# Substitutions in a minibinder against an HTH arsR-type domain-containing protein

The target is an HTH arsR-type domain-containing protein, or one domain of it: MNDQIIRVTRALNHPIRIQILYYLNDNQKSSVNNLVKQFDVSQPAISRHLRILEEAKLVKSEQVKQERYYSLEDKHVIKILDVLRRHVNEDF

The starting minibinder has 86 residues: SRRKRLRKMIQELFSILLEIAPEKEKKPLRKAFKETMKAFEKGGAKGAAKTALKNFEKEKISKTLASLAAAVIAFVGGGNILEEEQ

Computed backbone of the complex, before any changes:
Amino acid sequence: MNDQIIRVTRALNHPIRIQILYYLNDNQKSSVNNLVKQFDVSQPAISRHLRILEEAKLVKSEQVKQERYYSLEDKHVIKILDVLRRHVNEDF
Amino acid sequence: SRRKRLRKMIQELFSILLEIAPEKEKKPLRKAFKETMKAFEKGGAKGAAKTALKNFEKEKISKTLASLAAAVIAFVGGGNILEEEQ
Repeated sequence: MNDQIIRVTRALNHPIRIQILYYLNDNQKSSVNNLVKQFDVSQPAISRHLRILEEAKLVKSEQVKQERYYSLEDKHVIKILDVLRRHVNEDF
Repeated sequence: SRRKRLRKMIQELFSILLEIAPEKEKKPLRKAFKETMKAFEKGGAKGAAKTALKNFEKEKISKTLASLAAAVIAFVGGGNILEEEQ
């Protein structure tokens, strides 16, 4: 199986990571500290989630002064995730 | 019915992929869609997911979105076909 397919599949197999994607779609970009606050998850856990998403090329990061910000790599991923939510009848 | 919903889901996913794909990728993508639908009619969602994954491995520009679409098919249509292979 292609390594990129495996990375995307793994990245999407966690509800917090799906919620992060939707949050970034609604808010354009966010820092690690803001995500910790929003999701009530430890900073090491948020950083791990973001690394998994970035390795799958679902998010990208940018250094702005002293903070690293994350944003969606491609907003079209949200259209595909909407199909998933509609057909599995679950909130992410 | 579940089969009707899954057919519609596959159609929606390929429609999104065709909308965003570069023109040079549209013909291979339409072929992939026809093969995936044929596999769906023959072997259900499991057959469709395997066929979609095989075809999406060739797509470079839309690789992330194609992989996501294949994962959606696997989650909805046959449970965790990708997880079973891991």

All structures and binding changes described here are computed predictions, and none has been checked by experiment.

1. A49F+F75L strengthens the modelled interaction relative to the starting binder and becomes the current lead. On binder helix 3, A49 has no lasting contact, whereas phenylalanine reaches target I5. On helix 4, F75 rests against target L84, and leucine keeps that partner while adding target T9 and L12. Binder A71 also meets target V8, although binder R5 loses a backbone hydrogen bond to target H87. Broader nonpolar coverage probably explains the gain, but neither substitution can be credited alone.

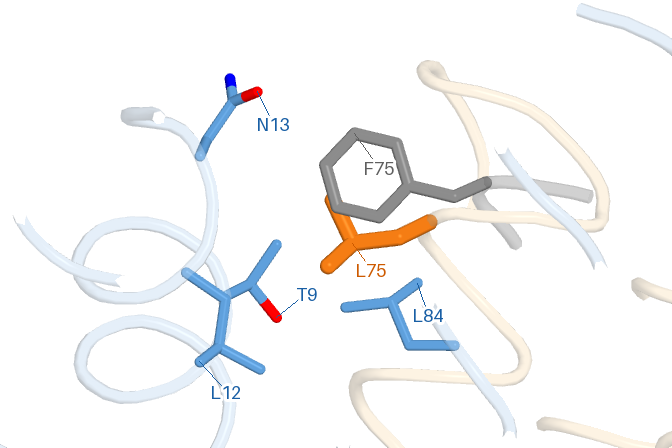
F75L beside target T9, L12, N13 and L84, with the old side chain gray, the new one orange and target residues blue. Only one of the repeated predictions is pictured each time, with dashes for its possible hydrogen bonds; a bond that most other predictions lack is treated as absent in the text.

2. E57W+A70R is predicted to bind far more weakly than the current lead. In the lead, E57 on binder helix 3 touches target M1, and A70 on helix 4 touches target I5. The variant cannot be placed reliably, so its contacts are unknown. A bulky tryptophan or a charged arginine next to these nonpolar residues could plausibly disrupt the fit.

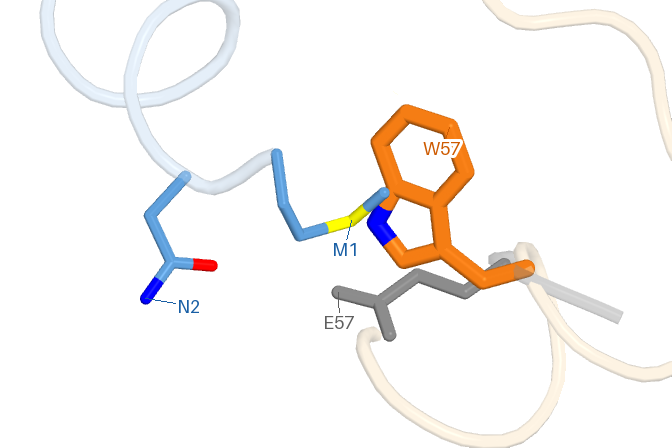
E57W near target M1 and N2, with the variant laid onto the earlier design's pose.

3. With A70L alone, the modelled interaction gets stronger, and the substitution joins the current lead. Leucine contacts target I5 as alanine does, and binder L82 now reaches I5 too. The longer hydrocarbon side chain probably encloses this isoleucine more fully. A position can therefore improve without acquiring a new partner.

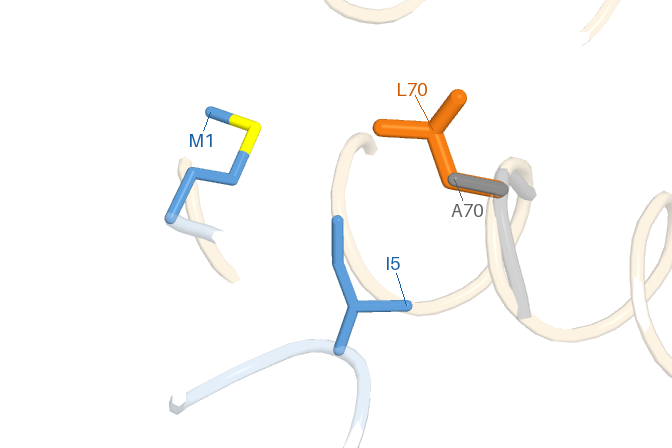
A70L with target M1 and I5.

4. L70I+V76H makes the modelled interaction much weaker. Binder I70 still meets target I5, and histidine at position 76 on binder helix 4 adds target L84 to valine's contact with H87. Elsewhere, binder F49 and F56 lose target I5 and M1 respectively, and the salt bridge from binder E19 to target K79 disappears. Isoleucine's branching near the backbone, or a polar ring beside target L84, may shift the binder enough to outweigh the local gain.

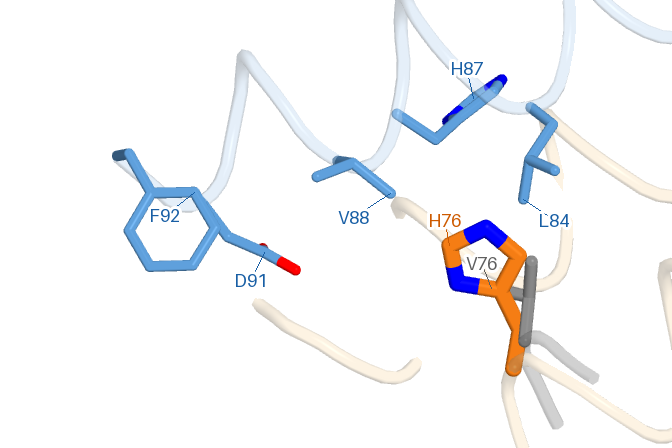
V76H among target L84, H87, V88, D91 and F92.

5. For V72M+E84K, predicted binding is far weaker. Methionine on binder helix 4 keeps valine's contact with target L84 and extends to I80. However, binder L65 loses target D74 and V77, and binder L75 loses target L84. Position 84 on binder helix 5 has no stable partner with either charge. Methionine may crowd its neighbours, though a longer-range effect of the charge reversal cannot be excluded.

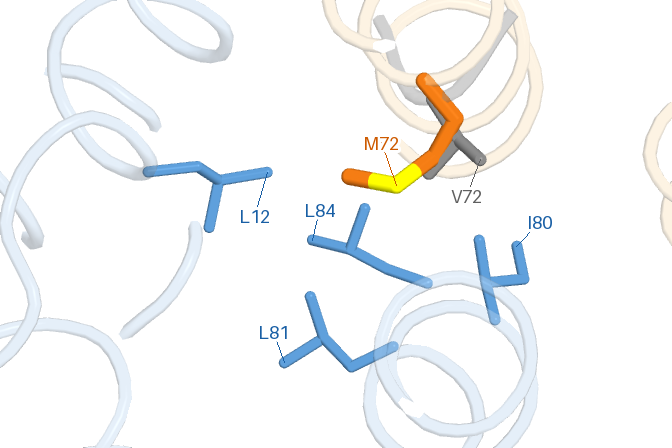
V72M with target L12, I80, L81 and L84.

6. S67M+L75I leaves the modelled interaction about the same, so neither helix 4 substitution is kept. Methionine adds target I5 to serine's contact with Q4, while isoleucine meets target T9, L12 and L84 just as leucine does. Binder R5 loses a salt bridge to target D91, and binder F56 leaves target M1. Position 75 seems to accept either aliphatic shape, unless the substitutions offset each other.

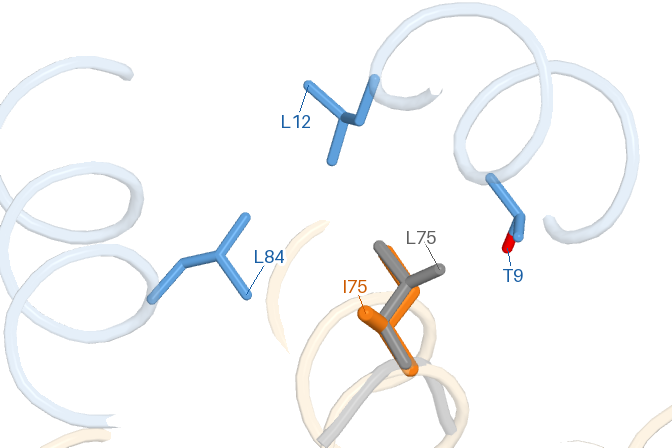
L75I beside target T9, L12 and L84.

7. L53M+V72T is predicted to bind about as tightly as the current lead, which stays in place. Position 53 on binder helix 3 retains target M1, and position 72 retains target L84. Binder L70 picks up target M1 as F56 lets it go, and binder L75 loses target L12. Threonine is close to valine in shape, so comparison with design 5 suggests that size may matter more than strict hydrophobicity at position 72.

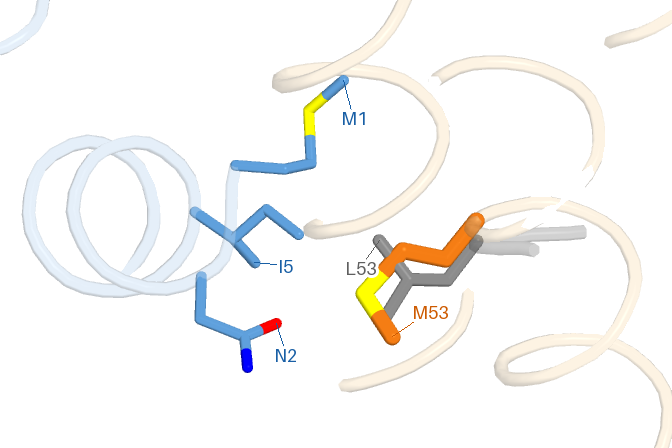
L53M near target M1, N2 and I5.

8. E57K produces no appreciable change in predicted binding and is not carried forward. The binder's lysine lies against target M1 as glutamate does, although binder F56 loses that contact. Both side chains have a flexible hydrocarbon stem, which may count for more here than the sign of the charge at its tip.

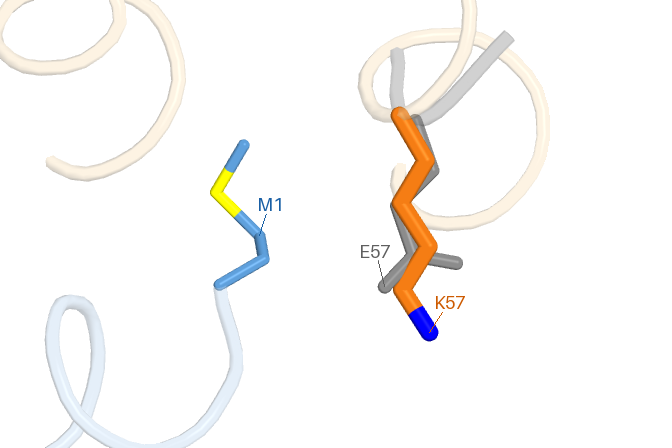
E57K next to target M1.

9. The modelled interaction gets much weaker with I16L+L65Q. Position 16 on binder helix 1 keeps target K79 and I80. On helix 4, L65 spans target D74, H76, V77 and I80, but glutamine offers only a hydrogen bond to D74. The lost packing is the likelier cause, although it is not isolated. A new hydrogen bond often repays little, because both partners must give up bonds to water.

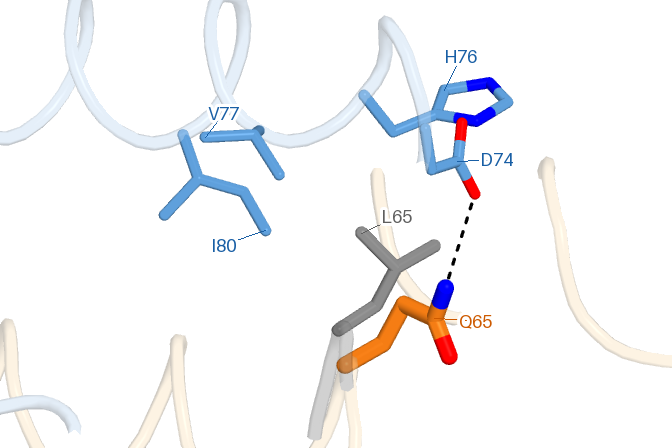
L65Q with target D74, H76, V77 and I80.

10. E12Y+A71H is expected to bind far more weakly. In the current lead, E12 on binder helix 1 leans on target V83, forms a salt bridge with R86 and hydrogen bonds to H87. A71 on binder helix 4 sits against target V8. No dependable arrangement emerges for the variant. Tyrosine removes the negative charge and histidine may not fit in alanine's space, so either could contribute.

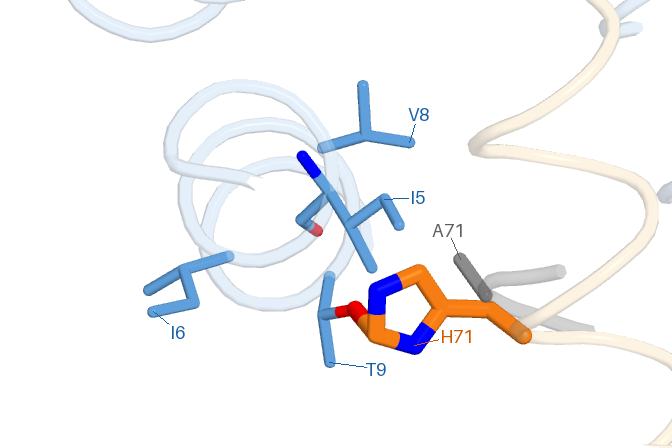
A71H among target I5, I6, V8 and T9.

11. E57D+L70V greatly weakens the modelled interaction. Both side chains get shorter: aspartate only grazes target M1, while valine still meets target I5. Binder F49 loses target I5, F56 loses target M1, and E12 loses its hydrogen bond to target H87. New contacts from binder L53, S67 and L68 do not compensate. As in design 4, a beta-branched residue at position 70 accompanies the loss of F49's contact, hinting that leucine's shape supports this cluster.

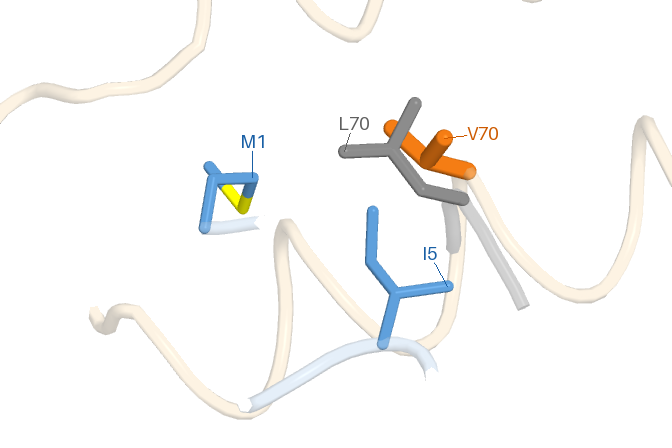
L70V beside target M1 and I5.

12. I20A+E85L is predicted to bind far more tightly, and both substitutions enter the current lead. On binder helix 5, E85 has no settled partner, but leucine lies across target N2, I5 and I6. On helix 1, alanine keeps isoleucine's contact with target H76, which binder I16 now shares. Binder L13 gains target I80 and binder R5 forms a salt bridge with target E90, while binder L75 and L82 lose target L12 and I5 respectively. Covering target I5 and I6 with leucine is an attractive explanation, but the smaller alanine may also help helix 1 settle.

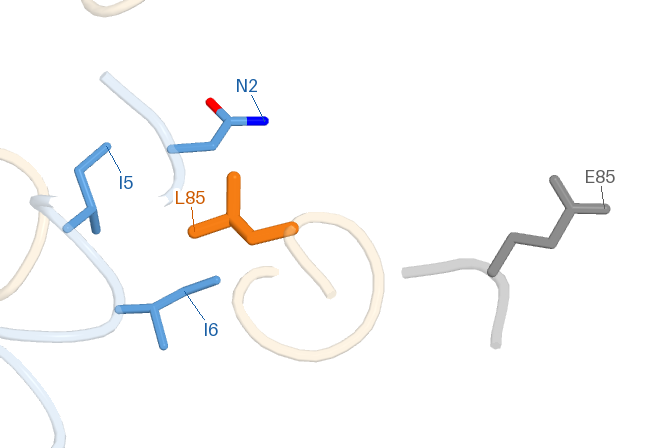
E85L with target N2, I5 and I6, the old binder laid onto the new pose.

13. With E12A+L13K, predicted binding becomes far weaker, and the variant's position on the target is uncertain. Alanine cannot reproduce the polar bonds from binder E12 to target R86 and H87. Next to it on helix 1, lysine replaces a leucine that rests on target I80 and V83. Burying a charge against these nonpolar residues would probably be costly.

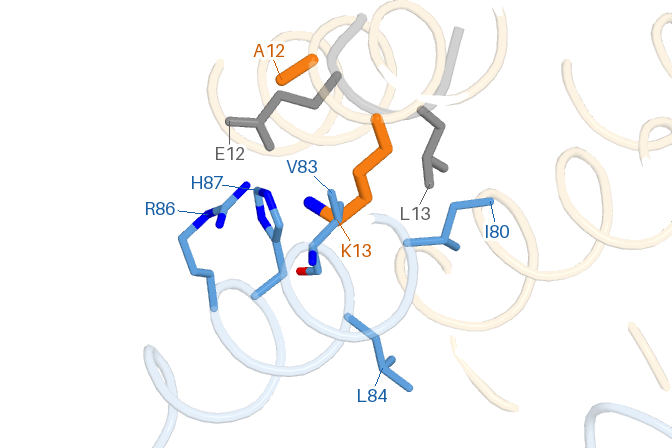
E12A+L13K near target I80, V83, L84, R86 and H87, with the variant laid onto the earlier design's pose.

14. L65I leaves predicted binding essentially unchanged, and the current lead keeps leucine. Isoleucine covers the same target residues, D74, H76, V77 and I80. Set beside the glutamine of design 9, this suggests that the site needs nonpolar bulk and is fairly indifferent to branching.

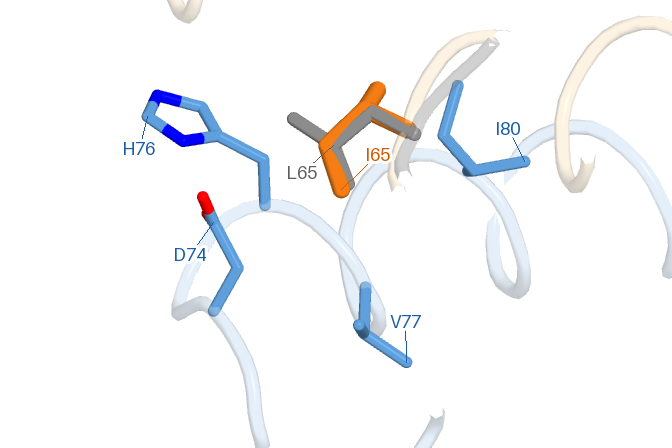
L65I against target D74, H76, V77 and I80.

15. The modelled interaction holds roughly steady with E12H+L13I, and neither substitution is retained. Both new residues touch target V83, but histidine gives up the bonds to target R86 and H87, and isoleucine loses target I80. The salt bridge from binder R5 to target E90 also goes. Glutamate's polar bonds thus look dispensable here, which shifts suspicion toward A71H in design 10 and L13K in design 13 without proving either responsible.

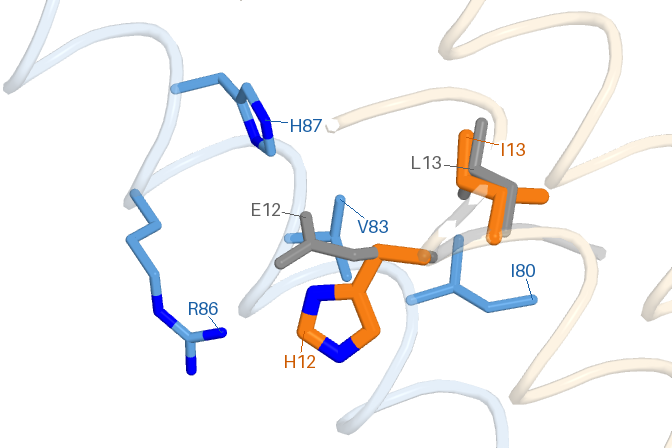
E12H+L13I with target I80, V83, R86 and H87.

16. F56N+K63R is predicted to bind more weakly. Asparagine on binder helix 3 still touches target M1, while position 63 on helix 4 goes from brushing M1 to having no consistent contact. Binder E57 loses its hydrogen bond to the backbone of target M1, and binder T64 gains one to the backbone of target K57. The contacts explain little, since F56 leaves M1 without penalty in designs 6 to 8. Its ring may instead support the binder's own fold.

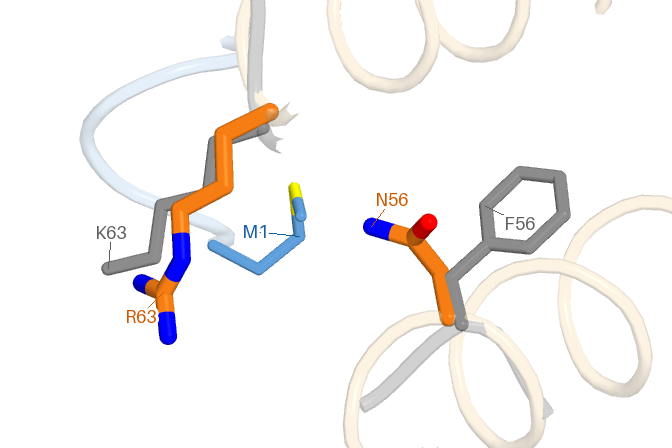
F56N+K63R near target M1.

17. M9N makes little difference to the modelled interaction and is not adopted. Methionine on binder helix 1 lies against target H87, whereas asparagine hydrogen bonds to H87 and touches target V83. Binder E12 loses those same interactions, so the new contacts appear to replace existing ones rather than add to them.

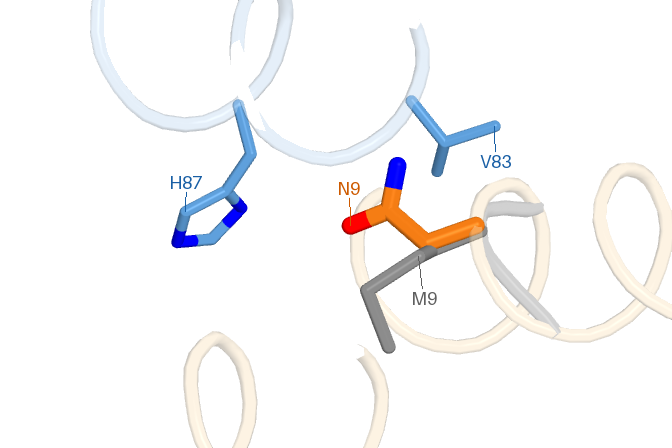
M9N beside target V83 and H87.

18. A20K+E57Y weakens the modelled interaction. Lysine keeps alanine's contact with target H76 and adds packing and a salt bridge with target D74. Tyrosine, however, scarcely reaches target M1 and lacks glutamate's hydrogen bond to its backbone. Together with designs 2, 8 and 11, this suggests that binder position 57 suits a long, flexible side chain, although the lysine at position 20 may carry a cost of its own.

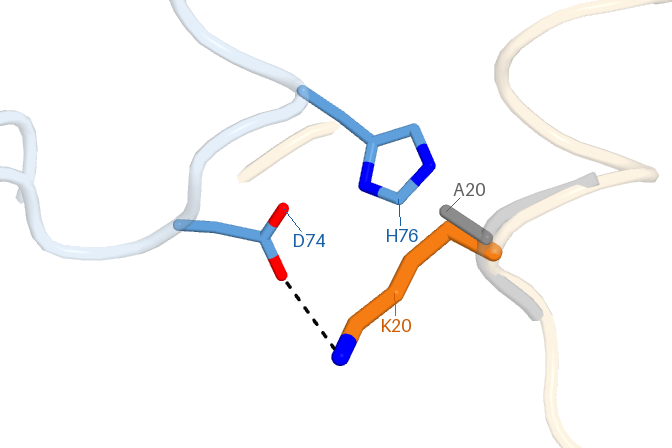
A20K with target D74 and H76.

Design 12 ranks best overall. It carries I20A+A49F+A70L+F75L+E85L, has a confidently modelled interface and is predicted to bind far more tightly than the starting binder.

Its sequence is: SRRKRLRKMIQELFSILLEAAPEKEKKPLRKAFKETMKAFEKGGAKGAFKTALKNFEKEKISKTLASLALAVIALVGGGNILEELQ

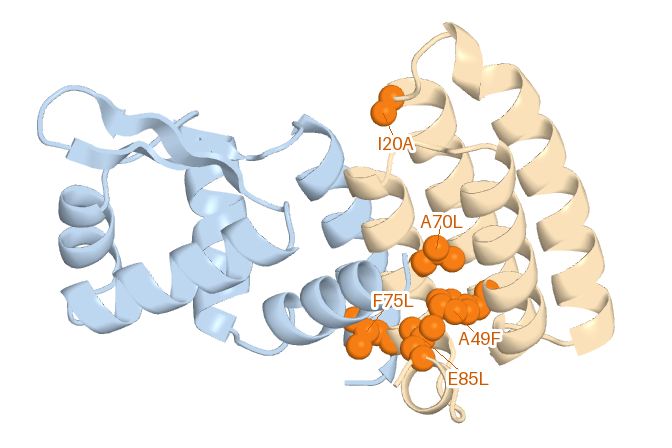
The whole final complex, with the target pale blue, the binder pale orange and side chains that differ from the start as orange spheres.

The predictions favor nonpolar coverage of two helical regions of this target. Near its N terminus, target I5 is surrounded by an aromatic residue at binder position 49 and leucines at 70 and 85, with L85 also covering target I6. Of these, only the benefit of L70 is shown in isolation. Toward the C terminus, target V77, I80, V83 and L84 are met by aliphatic side chains at binder positions 13, 16, 65, 68, 72 and 75. Leucine or isoleucine serves at 65, and apparently at 13 and 75. The better-ranked designs also keep alanine at 20 and 71, a compact residue at 72, phenylalanine at 56 and a long, flexible side chain at 57.

The predictions argue against charged or strongly polar residues at binder positions 13, 56, 65 and 70, beta branching at 70, and extra bulk at 71, 72 and 76, although each warning comes from paired substitutions. The polar bonds to target R86, H87 and E90 appear more negotiable, so the models favor preserving close nonpolar packing over trading it for another hydrogen bond or salt bridge.